# Side-chain substitutions in a minibinder for an SseB-like protein

The target is the type III secretion system SseB-like protein from Salana multivorans.

Target sequence: MTTEPPTPAESPTPTESESTTPEPTGFPSAETIASIDARAAAWREHLDDVELQAALWREVFALEHWFFVPRGTPEAPQPLMLTLSEGPAILAFTSPDRARAAAQGLGLPAEATDQVISVQLPDAIEWVAGLAQHGVRVAVFDYGVQGYLAQLGNLVPIRDWLAARG

Starting binder: MKFFLKWNGEEIELEETSVEYEDIKKVYETELEKDGKKAHVIVWKFENGTKIYYAEFDDDYAEVIDENGYVFTFVKLKQ

This is the structural model for those sequences.
């Protein structure tokens, strides 16, 4: 009777045809964020695995923007930072919602939690690396969710290494 | 060269300034008012050339664009 299995119908219907209203900052898709999260989780289990490290940072560096929480005063502005055992850390985020959630979880006032800085890639990589002048040692991504980090001195070398791999 | 602020339908060249503190220098600033809305943007520069920005503004967002076309966008998030 039936001699051939039918092709299963896939119906990923929920993401159809919204009137795409791109956010001014190029907000990433939920699929992109989930992929990065999976890479971060995998790398956390095997920190010495070069291929897992490359997989994570390739996706993070492929984002259109990184997000930061603006802090400070007109005379001393700075993105939100914490002092960790690894040293002074800038908090970077893969989405504006994660930046807001982290600021809220830290108990910051509403004006600090309702605003983000969006910095376009690839420029964000060099910009964060340059914050070493401000005493920053590490960048922590998605604090409060994944919390993976890189030494500031490694960001540009990682970018160059990834570019060489294709 | 020149920095620009895109805000409230305007594209305004930031005014150069030269106020220096230890290892950081205020290099650009503007204060702008239009249609009852205000914006105040300052660009600070470290000795290594890295820039850091202050922005206080009415409206949903403000973009600061540097001489290389790099864009820093301040976005007020929806409630």
């Amino acid at each position: 009777m039936t001699t051939e299995p039918p092709t299963p119908a896939e119906s990923p219907t929920p993401t159809e045809s919204e009137s795409t209203t791109p956010e001014p900052t190029g907000f990433p898709s939920a699929e992109t964020i989930a992929s990065i999260d999976a890479r971060a989780a995998a790398w956390r289990e095997h920190l010495d695995d070069v291929e897992l490290q490359a997989a994570l940072w390739r996706e993070v560096f492929a984002l259109e923007h990184w997000f930061f929480v603006p802090r400070g005063t007109p005379e001393a502005p700075q993105p939100l930072m914490l002092t960790l055992s690894e040293g002074p850390a800038i908090l970077a985020f893969t989405s504006p919602d994660r930046a807001r959630a982290a600021a809220q979880g830290l108990g910051l006032p509403a004006e600090a939690t309702d605003q983000v800085i969006s910095v376009q890639l690839p420029d964000a990589i060099e910009w964060v690396a340059g914050l070493a002048q401000h005493g920053v040692r590490v960048a922590v991504f998605d604090y409060g969710v994944q919390g993976y980090l890189a030494q500031l001195g490694n960001l540009v070398p990682i970018r160059d290494w990834l570019a060489a791999r294709g | 060269m020149k920095f620009f602020l895109k805000w409230n339908g305007e594209e305004i060249e930031l005014e150069e300034t030269s106020v220096e503190y230890e290892d950081i220098k205020k290099v650009y600033e503007t204060e702008l008012e239009k249609d009852g809305k205000k914006a105040h943007v300052i660009v600070w520069k470290f000795e290594n050339g890295t820039k850091i920005y202050y922005a206080e503004f009415d409206d949903d967002y403000a973009e600061v664009i540097d001489e290389n076309g790099y864009v820093f966008t301040f976005v007020k998030l929806k409630q």

All structures and binding effects here are a model's predictions, not measurements.

## Binder loops and the paired strand

Problem: Would T50L + L77K in the starting binder, the first parent, disrupt binding?

Solution: Yes, severe disruption is predicted. In the parent, T50 hydrogen-bonds to the backbone of target G130, and L77 nestles among target P96, R100, D114 and V116. Leucine lacks threonine's hydroxyl, and lysine puts a charge near an arginine. Either could hurt, but the candidate has no reliable pose to inspect.

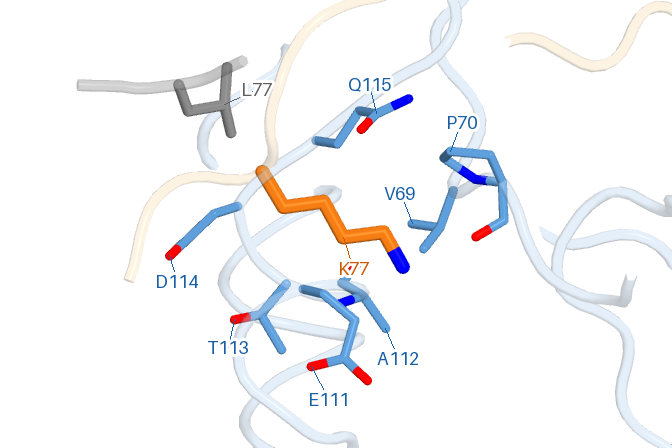
L77K overlaid on the parent's pose near target T113, D114 and Q115, with the old side chain gray, the new orange and target residues blue. Throughout, dashed lines are the polar contacts of just the one model drawn; the text goes by what most predictions agree on, which may be fewer bonds.

Problem: Where does N48D + Y70F stand relative to the parent?

Solution: Ahead in predicted binding, so it becomes the parent. The binder shifts, and loop residue 48 trades contacts with target G130 and Q133 for a hydrogen bond to target H134. Strand residue 70 keeps target D123 and adds V119 and W127, greasy neighbors that may suit a ring without a hydroxyl. Either substitution could supply the gain.

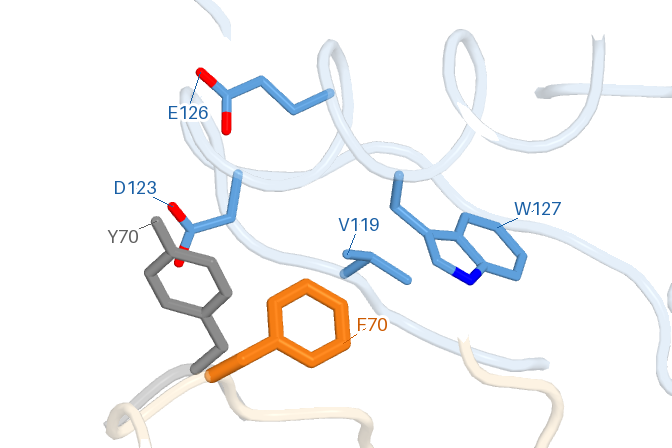
Y70F with target V119, D123, E126 and W127.

Problem: Would S18T + D48Q + F74Y outcompete the parent?

Solution: No, it is expected to lose badly, and no dependable pose emerges. The parent's S18 has no lasting contact, D48 bonds to target H134, and F74 lies against target P70 and I117. Losing the charge at 48 or pushing a hydroxyl into that nonpolar patch are both possible causes.

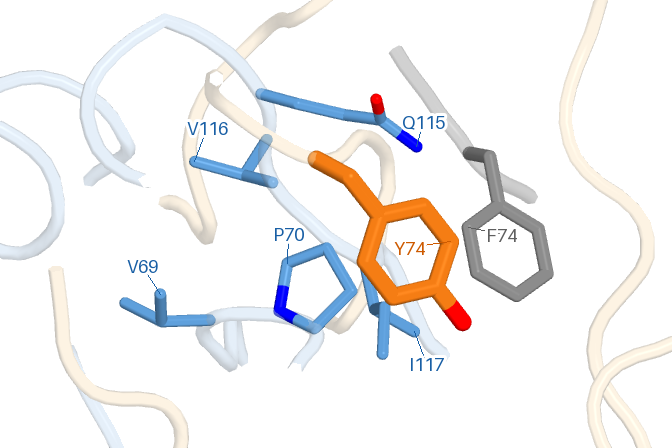
F74Y overlaid on the parent's pose near target P70 and I117.

Problem: Which way does affinity move with K51P + V75I?

Solution: Upward, by prediction, and both substitutions are kept. In a shifted pose, loop residue P51 retains the backbone hydrogen bond to target W127 and now also rests against it. Proline may stiffen the loop too. I75 preserves the strand pairing with target V116, so P51 shows the clearer change, though its effect is not isolated.

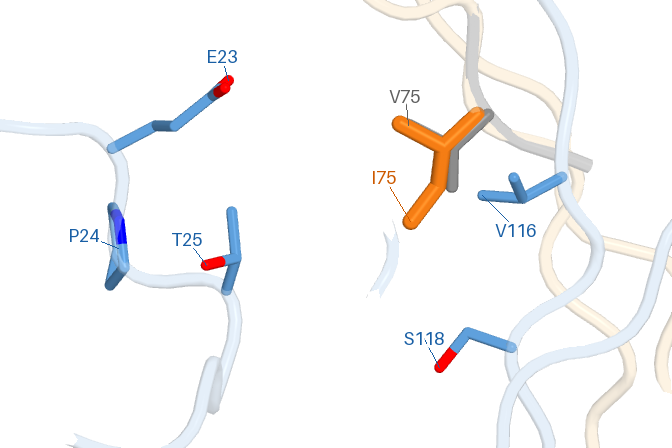
V75I with target P24, V116 and S118.

## The binder's sheet and the target's proline-rich loop

Problem: Would F46G + A55L + F57M disrupt binding?

Solution: Yes, modelled binding weakens, and the parent stays. Two strand residues lose their rings and their partners: F46 its contact with target H134, and F57 its contact with target Q115. L55 gains a backbone hydrogen bond to target Q115 as the binder shifts, apparently too little compensation.

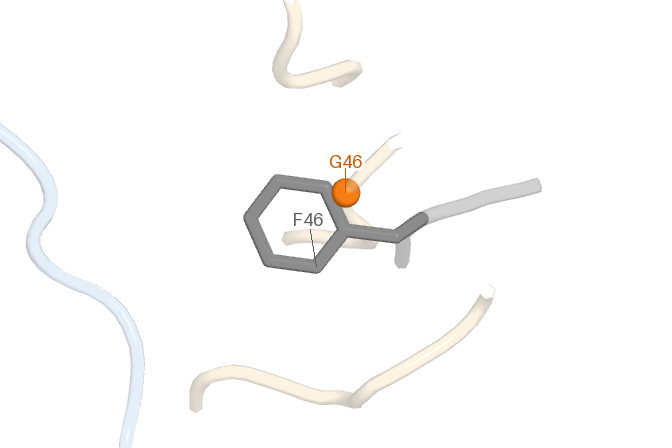
F46G, with the parent overlaid on the candidate's pose.

Problem: Where does Y53H + V71H stand against the parent?

Solution: Far behind in predicted binding. Both strand positions only graze the target, before and after. The binder moves, losing D48's contact with target Q133 and Q79's hydrogen bond to target D114. These changes hardly explain so large a drop; the histidines may unsettle the binder's own sheet.

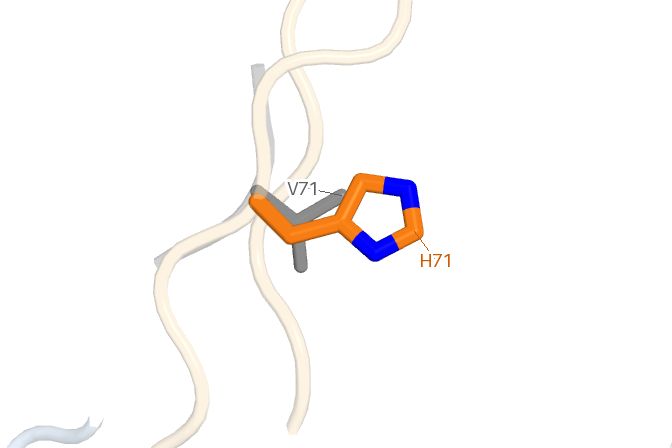
V71H, with no target residue near enough to draw.

Problem: Would I42V + Y54W + Q79N outcompete the parent?

Solution: Yes, it is predicted to, and it becomes the parent. In the sheet, W54 keeps tyrosine's contacts with target T73, P74 and P77 and adds a hydrogen bond to the backbone of target G72. A broad ring with an NH donor plausibly suits prolines and exposed carbonyls. V42 still touches target P74, while terminal residue 79 switches its hydrogen bond from target D114 to R100. The gain belongs to the set.

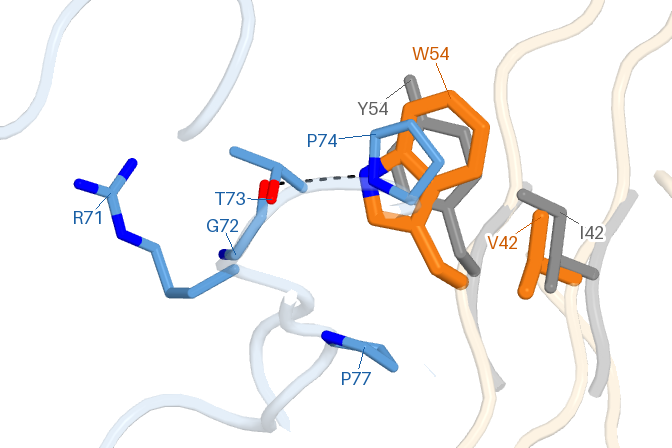
Y54W and I42V with target G72, T73, P74 and P77.

Problem: In which direction does W44H + V71T move affinity?

Solution: Steeply downward in the model. The parent's W44 spans target E75, A76 and P77 and hydrogen-bonds to the backbone of target P74. The smaller histidine touches only target P74 and P77, without that bond, and binder W54 loses target P77. Position 71 stays marginal, making the lost tryptophan the likelier cause.

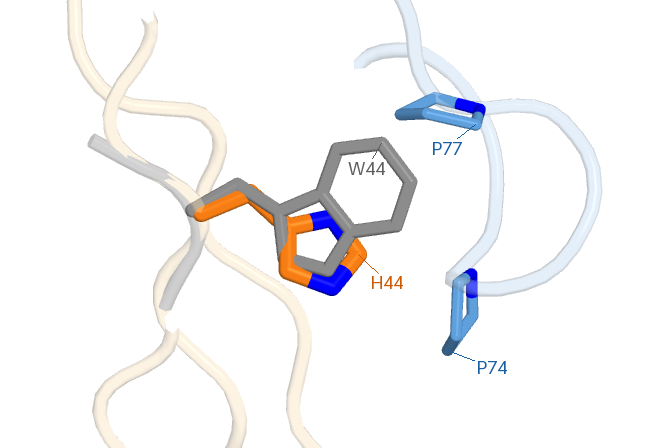
W44H near target P74 and P77, with the parent overlaid on the candidate's pose.

Problem: Would H40Y + I52L disrupt binding?

Solution: Yes, weaker binding is predicted. Y40 meets target P74 as histidine does, but L52 touches only target P77, whereas isoleucine also reaches target H134. The binder shifts and W54 loses its bond to target G72. Isoleucine's branching may better bridge the target's loop and helix.

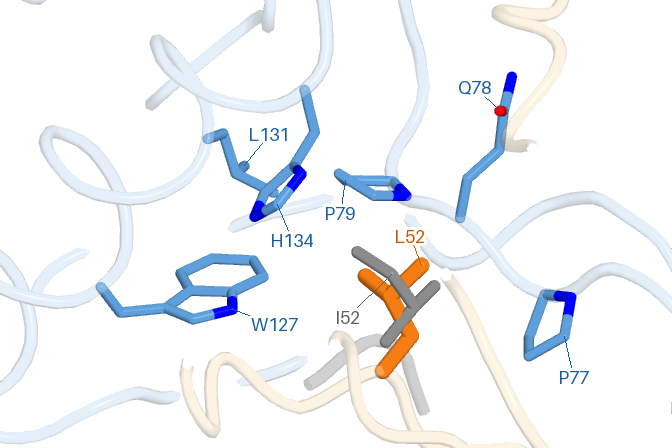
I52L with target P77, W127, L131 and H134.

Problem: Where does F46E + I52S stand relative to the parent?

Solution: Far behind in computed binding. Both positions lose target H134, and S52 leaves target P77 for R71. In the shifted pose, binder W44 also loses its bond to target P74. Charged or small polar side chains seem poor replacements for this hydrophobic pair.

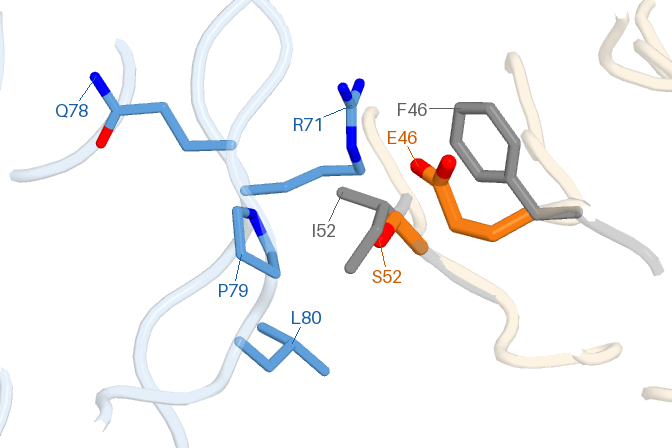
I52S and F46E near target R71, Q78 and P79, with the parent overlaid on the candidate's pose.

## The face toward target W127 and the interface rim

Problem: Would W54Y + F70N outcompete the parent?

Solution: No, it is expected to lose. Y54 still covers the target loop but lacks the hydrogen bond to target G72. N70 gives up target V119 and W127 and merely brushes D123. Both losses probably count.

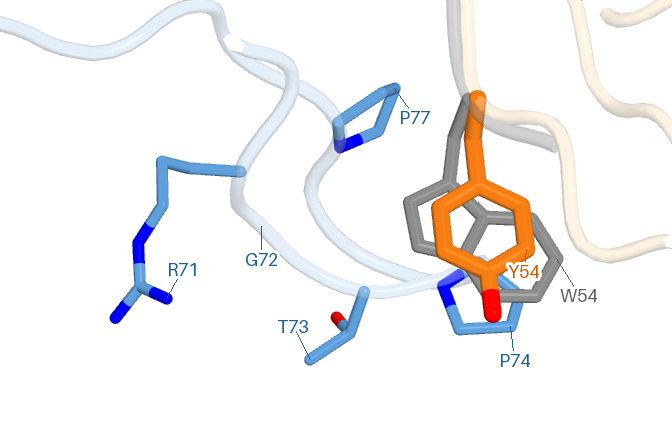
W54Y with target G72, T73, P74 and P77.

Problem: Which way does affinity move with G49H + F72V?

Solution: Sharply downward by prediction, with no trustworthy pose. In the parent, G49 skims target Q133 and H134, and strand residue F72 contacts target I117, V119 and W127. Histidine might crowd or strain the loop, and valine might fit poorly, but the two effects cannot be separated.

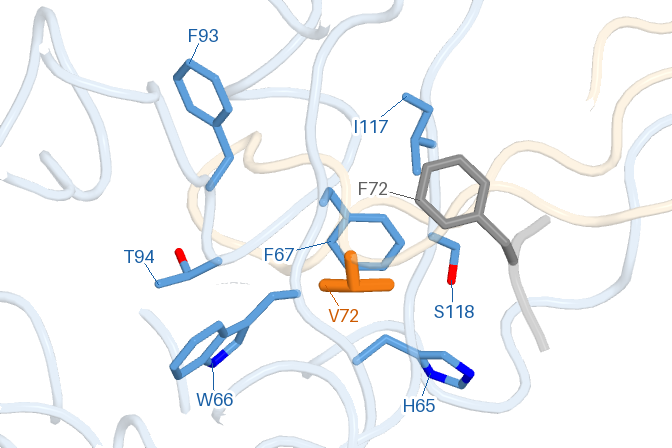
F72V overlaid on the parent's pose near target I117 and S118.

Problem: Would D60E + K76L disrupt binding?

Solution: Yes, computed binding falls. Loop position 60 has no regular target contact with either acid. Leucine at strand position 76 settles against target Q115, which lysine hardly reaches, while binder F57 loses that same partner. The contacts offer no clear explanation.

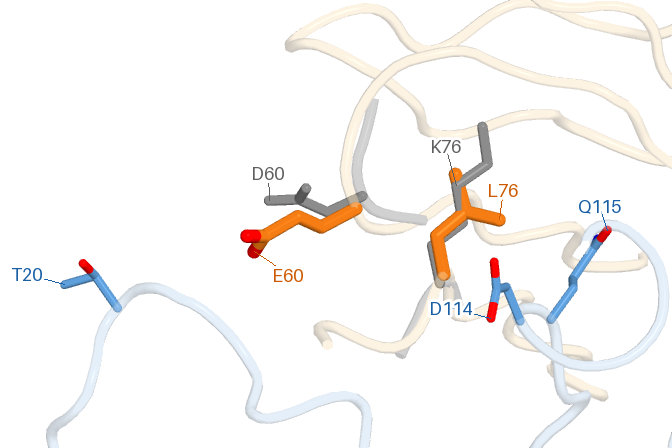
K76L and D60E with target T20, D114 and Q115.

Problem: Where does D48E + F70Y stand against the parent?

Solution: Behind in predicted binding. Residue 48 loses its faint contact with target Q133, and Y70 keeps target D123 and W127 but loses V119. Binder H40, V42 and W44 also lose interactions with target P74. This fits a preference for phenylalanine at 70, although position 48 again changes alongside it.

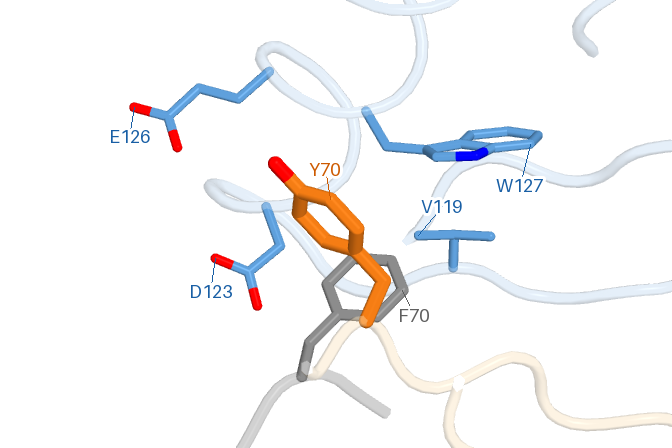
F70Y with target V119, D123, E126 and W127.

Problem: Would F46Y + F72A + K78P outcompete the parent?

Solution: Probably not; they are evenly matched in the model, and the parent stays. Y46 keeps target H134, and P78 keeps the backbone hydrogen bond to target R100 while losing T21. A72 gives up the ring's packing against target I117, V119 and W127. That ring thus appears dispensable here, which points toward G49H, or valine specifically, in the earlier G49H + F72V failure.

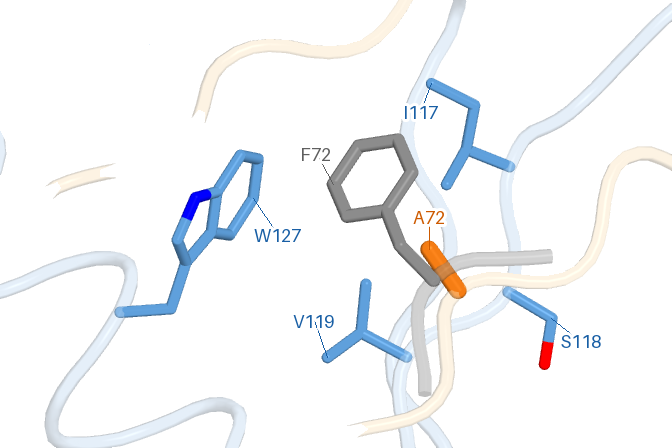
F72A with target I117, S118, V119 and W127.

## The whole interface

The best design carries I42V + N48D + K51P + Y54W + Y70F + V75I + Q79N. Its interface is modelled with confidence, and it is predicted to bind far better than the starting binder.

Final binder: MKFFLKWNGEEIELEETSVEYEDIKKVYETELEKDGKKAHVVVWKFEDGTPIYWAEFDDDYAEVIDENGFVFTFIKLKN

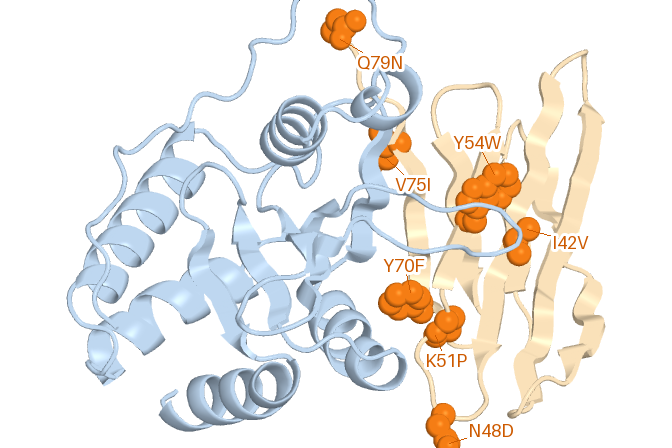
The final complex, with the target pale blue, the binder pale orange and side chains that differ from the start as orange spheres.

The predictions favor a binder that pairs backbones with the target's strand, through binder T73 and I75 against target S118 and V116, and adds hydrophobic packing around it. Binder F74 covers target P70 and I117, L77 sits by target P96 and V116, and F70 and P51 meet target W127. On the target's proline-rich loop, they favor tryptophans at binder 44 and 54, which both pack and hydrogen-bond. Target H134 appears best served by an aromatic at binder 46 and isoleucine at 52.

Candidates fare worse when they shrink the tryptophans, put polar residues at 52, 70, 74 or 77, lengthen D48 or replace G49. Because the substitutions come in groups, these are predicted tendencies rather than rules for single positions.